The target is the transcription repressor NadR from Bacillota, or possibly one domain of it.

Target sequence: MNERQERQERILQQLASQEAPLRGEDLARQLGVTRQVVVHEIALLRAAGSPIVSTPRGYYLRPIRHEVANKTVIAVRHQPEQTRDELYALVDHGLVVENVLVEHPVYGELSGGLHLRSRFDVDQFLEQVESERAMLLSTLTQGYHLHTVRYPDAQALSAAVAALRNQAIEVFD

Starting minibinder: QSKYRNLLEIEDMIPLTKEGLNMVFSIMDNADRMSEAELRRRLERLGEVVSRSYGGREFEAVAEKWEEDGEPYLRIIIRLKR

Computed backbone of the complex, before any changes:
């Protein structure tokens, strides 16, 4: 069992041990990690089907749980100019980029659906961003953002992550 | 300061302009002090702004409000109009 799996089990255990919500800062302190790490782990657990609810008072578990195979969350940081290279690396390895998600310290959870499956999809999206002078959500958090992805197998996911790192894109564990 | 835990959900590859995003934040900042009629009007305006950005495709903005354990939530959803 790796360190991430241990953290996720501890999060679930602590959430299950009480009905009252647990604050993200309290979870971070209990686990010895940053709040950013807690946000990432919660997003991974939710993508995997854990029924974790976010509230202003913190996180709690609903009684109904769902599991979703071949879906995970990748946390990255990069400059806006690296966006095309990032998305190409993901789709070139057969991943589907479902969304982008940021946690804004004031406004909370901000998400945008992407559903990118190919370089064509990526180019269409980025042309729209450029033509409309739109803002990427990641600029609100200085380049840090999450993607929910679907992947065909673990080897494809691992290769995509390696490709991101080979391009000097920071990928968080 | 807002009483709501805010969530923004944008469906269907809709990158927001600065104007659109500022409108979302203005709604979130003020939702606890708005009448339902004012909230509806601002959401209609937001939908119009987004729709103009995307070449005749019509988008709408809607809000979902609910309480869980006495805590208020606000989700703003921007989606293609059906």

All structures and binding effects here are computed, not measured, and may be mistaken.

The first step is L8K/P15L. In the binder's first strand, L8 makes backbone hydrogen bonds with target E109 and S111 and rests against L110. P15, in the following loop, sits against the target's F125, Q128, V129 and A134. Predicted binding is much weaker, and no reliable bound arrangement emerges. A charge beside L110 or a bulkier residue at 15 could each be responsible.

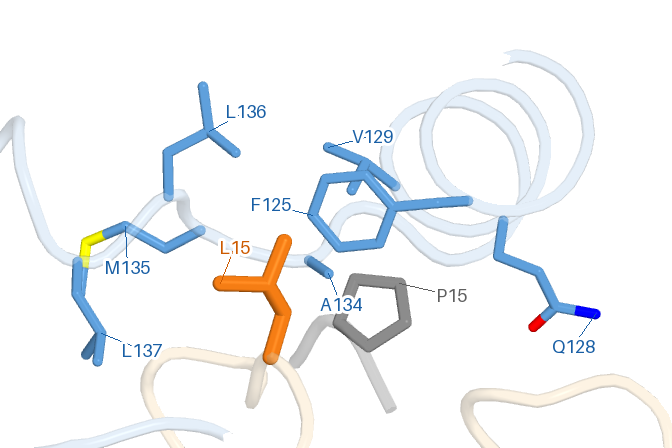
P15L near target F125, Q128, V129 and A134, with the old side chain gray, the new one orange and target residues blue. Dashes in these pictures mark polar contacts in a single prediction; the text goes by what most predictions agree on, which may be fewer bonds.

Next comes I10->P, at a strand residue whose backbone hydrogen-bonds to target S111 and G113. The result is a large predicted loss, and the binder has no well-defined placement. Proline lacks an amide hydrogen and fits poorly within a β-strand, so it probably breaks the pairing between the two chains.

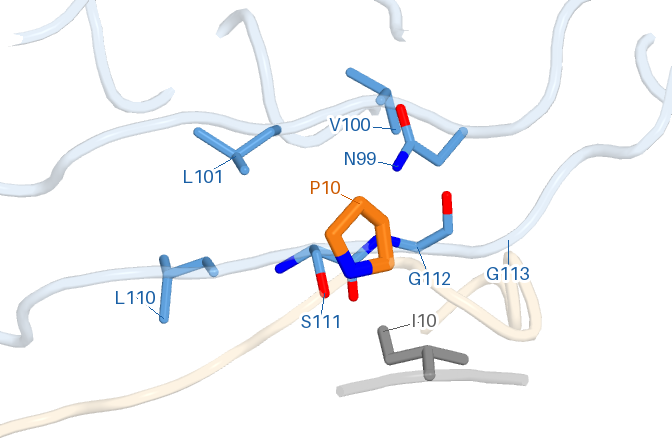
I10P overlaid on the parent's pose, near target S111, G112 and G113.

L8E/L16F changes the leucine beside target L110 and a loop leucine whose backbone bonds to target M135. The modelled interaction gets far weaker, with no dependable binding geometry. Glutamate is costly to bury and phenylalanine needs extra room, but their effects cannot be separated.

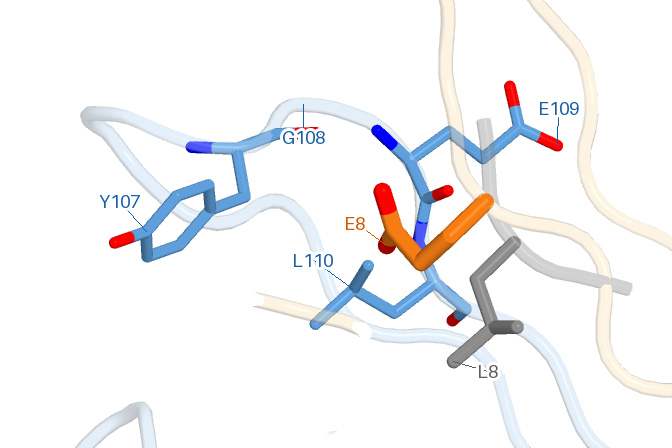
L8E overlaid on the parent's pose, near target E109 and L110.

With P15D/L16E, two acids replace the loop residues that meet the target around F125, V129 and M135. This is predicted to weaken binding sharply, and the complex is left unresolved. That patch is largely nonpolar, so it likely offers carboxylates little in return for the water they would shed.

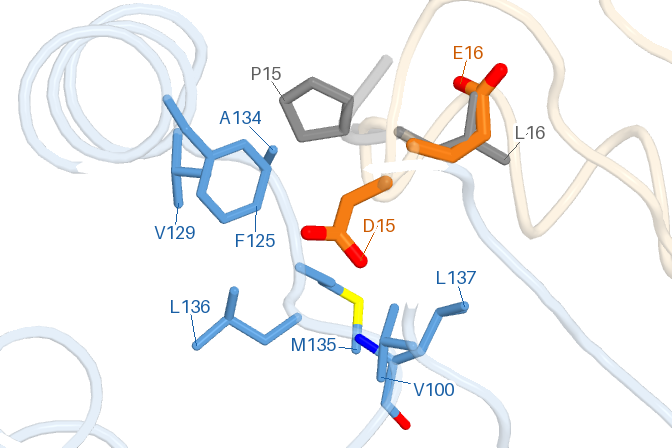
P15D and L16E overlaid on the parent's pose, near target F125, V129, M135 and L137.

L8K/T17G alters the leucine next to target L110 along with binder T17, a loop residue touching target E132. The variant is far inferior by the score and cannot be placed with confidence. Every variant so far with a charge at 8 has fared this way, which suggests a nonpolar site, although glycine might also loosen the loop.

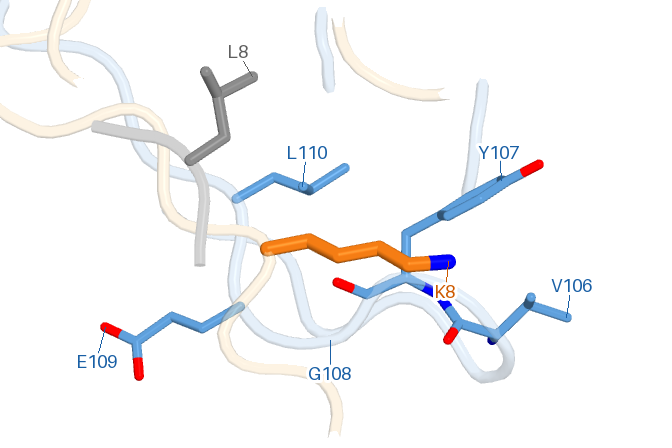
L8K overlaid on the parent's pose, near target Y107, E109 and L110.

In D29Y/E71L, the aspartate on the binder's first helix lies against target Y107 and hydrogen-bonds to it, while the glutamate on its third strand forms a salt bridge with target R57. Predicted binding falls steeply, and the docking becomes uncertain. Leucine cannot form that bridge, and the new tyrosine may crowd Y107, but either explanation is tentative.

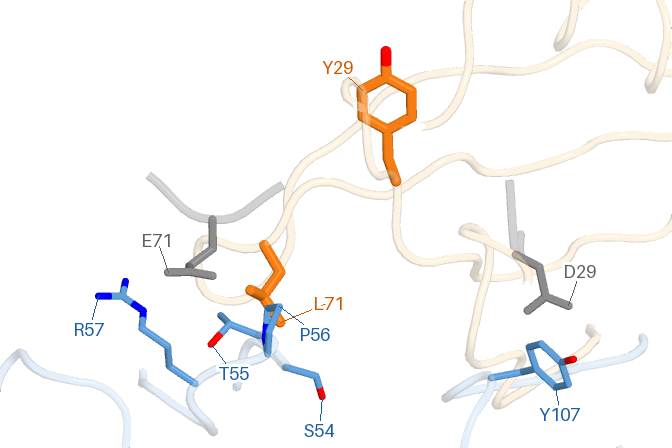
D29Y and E71L overlaid on the parent's pose, near target Y107 and R57.

F25K/S53K puts a lysine in each binder helix. F25 nestles against target Y107 and L110, and S53 touches target E132. A large predicted loss follows, without a trustworthy bound structure. Trading an aromatic ring for a charge plausibly disrupts the hydrophobic cluster around L110.

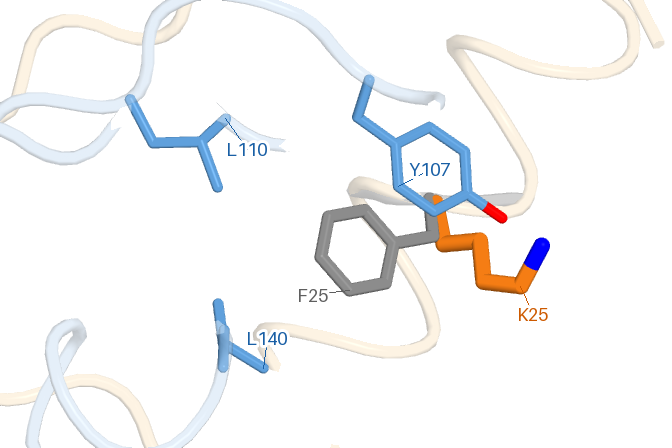
F25K overlaid on the parent's pose, near target Y107, L110 and L140.

S53K/E71W changes the serine beside target E132 and the glutamate paired with target R57. Predicted binding is about the same, so the parent stays. Neither new residue keeps a steady hold on the target. Binder T17 leaves E132 as binder Y54 reaches it, and D29 loses Y107. These old contacts therefore look dispensable, so their loss alone hardly explains the D29Y/E71L result. The tolerance of K53 here also points to F25->K as the likelier cause of the preceding loss.

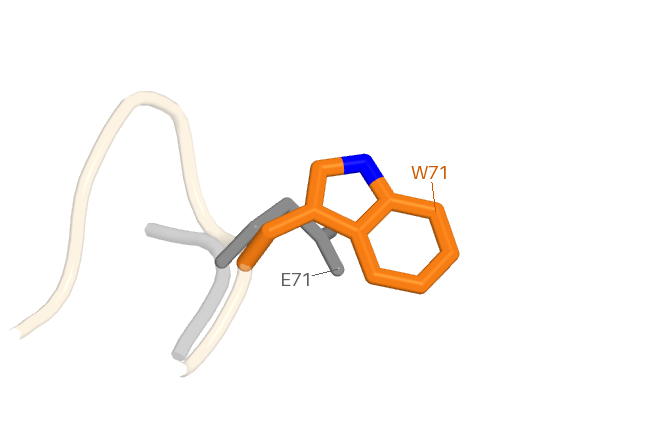
E71W, with the old binder overlaid on the new pose and no target residue near enough to draw.

The next step is L7F/I14G. Binder L7, in the first strand, leans on target E109, and I14, in the loop, only grazes target G113. The modelled interaction gets stronger, and this variant becomes the parent. F7 still lies against E109, G14 makes no consistent contact, and binder M13 loses its backbone bond to G113. The contacts do not explain the gain. A ring may cover the E109 side chain better, or glycine may ease the turn of the loop.

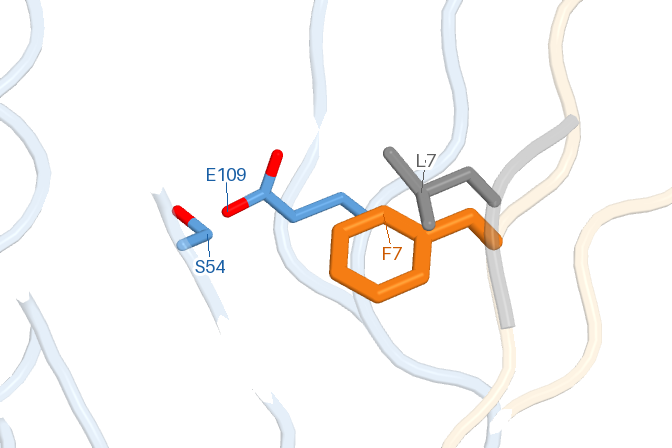
L7F beside target E109 and S54.

F25L/Y73F trims two aromatic residues. F25 contacts target Y107 and L110, while Y73, in the binder's third strand, touches target T55 and hydrogen-bonds to the backbone of target S54. Predicted binding is far weaker, and no convincing complex forms. Leucine may underfill the space at 25, which would fit the lysine result, but the missing hydroxyl at 73 could also matter.

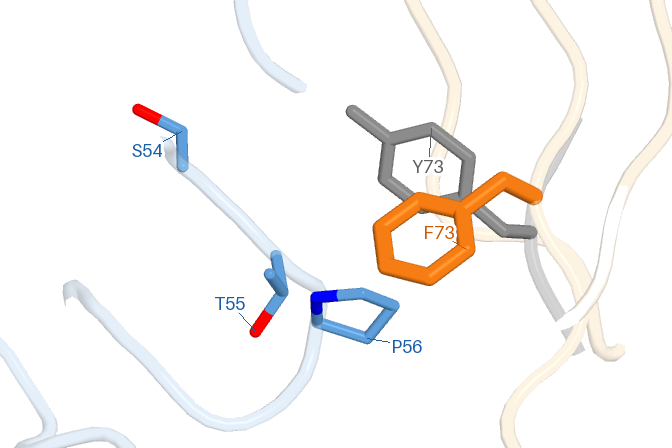
Y73F near target S54, T55 and P56.

P15->A acts alone on the loop proline, which in this parent rests on target F125, V129 and A134. It brings a predicted gain and is carried forward. Alanine only brushes those residues and nearby M135 and L136, while binder M13 recovers its backbone bond to G113. A small, less constrained residue probably lets the loop settle against the target. The earlier losses with leucine and aspartate, though each came with another mutation, agree with a preference for something small and uncharged.

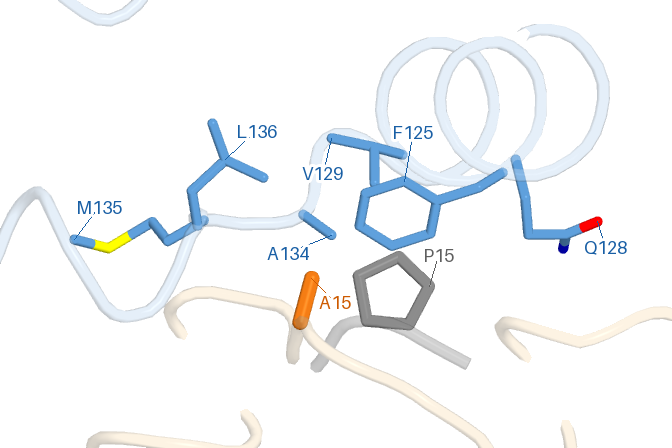
P15A near target F125, V129, A134, M135 and L136.

L16Y/E68D changes the loop residue bonded to the backbone of target M135, plus a glutamate in the binder's second strand that has no regular target partner in this parent. The variant is much inferior by the score. Yet Y16 keeps the backbone bond and reaches target L137, D68 forms a salt bridge with target R23, and A15 sits closer to F125. Added contacts do not guarantee a better prediction, and these leave the loss unexplained.

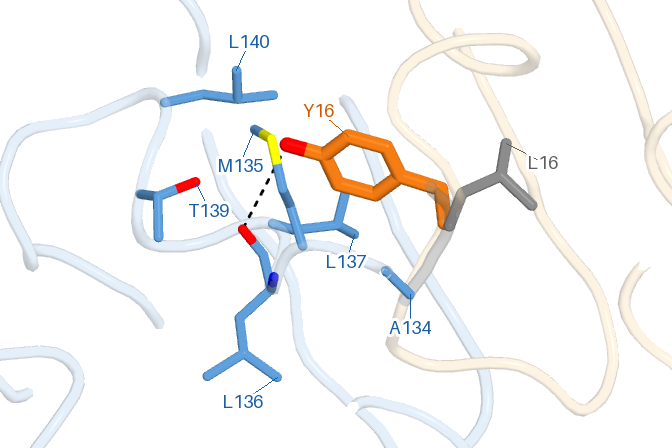
L16Y near target M135, L137 and L140.

F7Y/E71N adds a hydroxyl to the ring lying on target E109 and replaces the glutamate that bridges to target R57. Predicted binding is stronger, and both mutations pass into the new parent. Y7 stays against E109, while N71 has no lasting contact, further evidence that the R57 bridge is optional. Tyrosine may suit a polar neighbor better than phenylalanine does, but neither mutation can be credited alone.

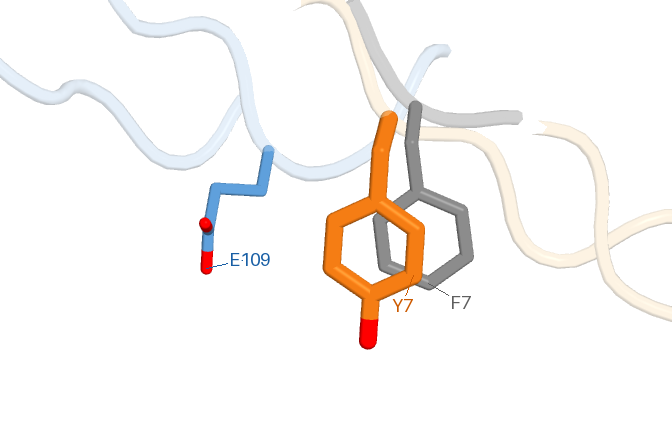
F7Y beside target E109.

L8Q/E9D alters adjacent residues of the pairing strand. L8 bonds to target E109 and S111 and lies against L110, whereas E9 just skims S111. The modelled interaction gets much weaker, and the binder shifts. D9 hydrogen-bonds to S111, but Q8 retains only a glancing contact with E109. Binder N6 loses its backbone bond to E109, R5 its salt bridge with target E103, and Y54 its contact with E132. The leucine may be needed to hold the strand in place, though D9 could share the blame.

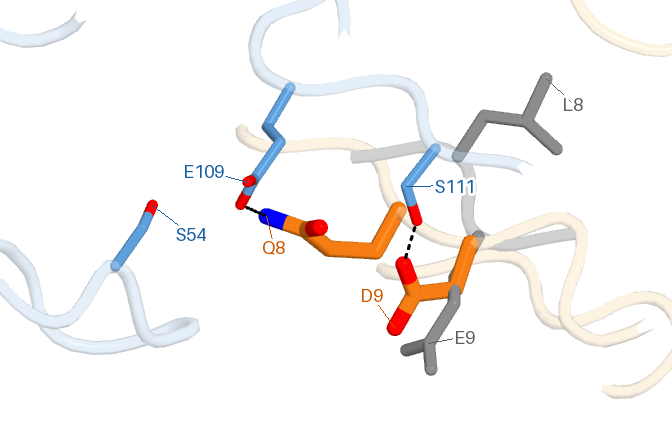
L8Q and E9D near target E109 and S111, with the old binder overlaid on the new pose.

N6->F changes a first-strand residue that meets target E109 through backbone hydrogen bonding. Predicted binding is essentially unchanged, and the parent is kept. F6 preserves the backbone pairing and adds a contact with target Y107. The main chain seems to do the useful work here.

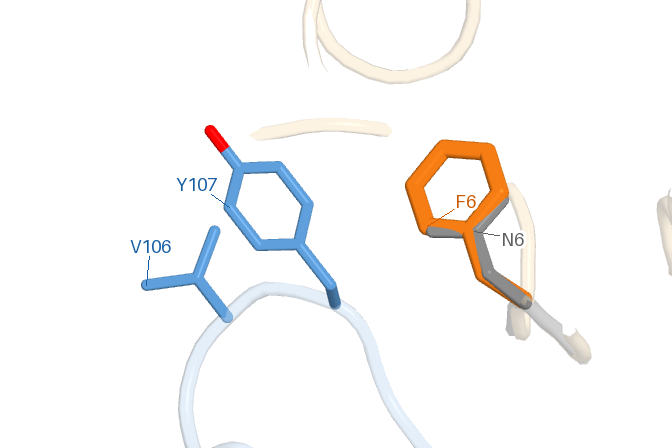
N6F near target V106 and Y107, with the old binder overlaid on the new pose.

L8F/K18E enlarges the strand residue beside target L110 and reverses the charge of a first-helix residue resting on target M135. The pair is predicted to weaken binding greatly. F8 keeps the leucine's contacts and E18 still touches M135, so the contacts give no explanation. The ring may fit less well than leucine, or the added negative charge may be unwelcome near target E132.

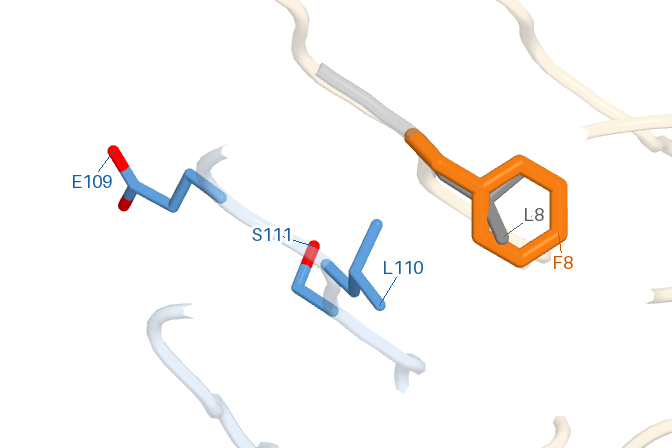
L8F near target E109, L110 and S111, with the old binder overlaid on the new pose.

The best design carries L7Y/I14G/P15A/E71N. It is far superior to the starting minibinder by the score, and its interface is predicted with confidence.

Final sequence: QSKYRNYLEIEDMGALTKEGLNMVFSIMDNADRMSEAELRRRLERLGEVVSRSYGGREFEAVAEKWEEDGNPYLRIIIRLKR

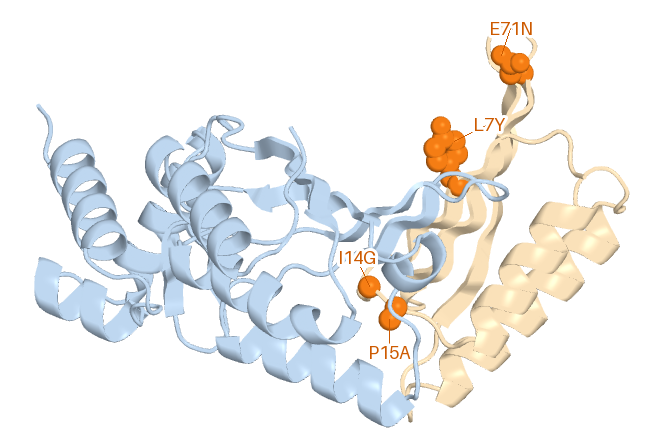
The final complex, with the target pale blue, the binder pale orange and side chains that differ from the start as orange spheres.

The predictions favor a binder that pairs its backbone with the target's E109–G113 strand, through binder positions 6, 8 and 10 and then 13 and 14. Proline at 10 is to be avoided. Leucine is the preferred residue at 8, beside target L110, as all variants with a charged, polar or aromatic replacement did much worse, though always with a second mutation. Position 7 takes an aromatic ring against E109, with tyrosine in the best design, and binder R5 pairs with target E103.

In the loop, the models favor small residues, with alanine at 15 the best-supported choice and glycine at 14 accompanying a gain. L16, whose backbone bonds to target M135, is best kept, since acidic and aromatic replacements appeared only in predicted losses. From the first helix, K18 and L21 cover M135, F25 meets Y107 and L110, and M28 and D29 flank Y107, with phenylalanine preferred at 25. Binder Y54 rests on target Q128 and E132. The outlying salt bridge to target R57 appears unnecessary, and the predictions reward preserving the strand pairing and its nonpolar surroundings more than adding contacts at the rim.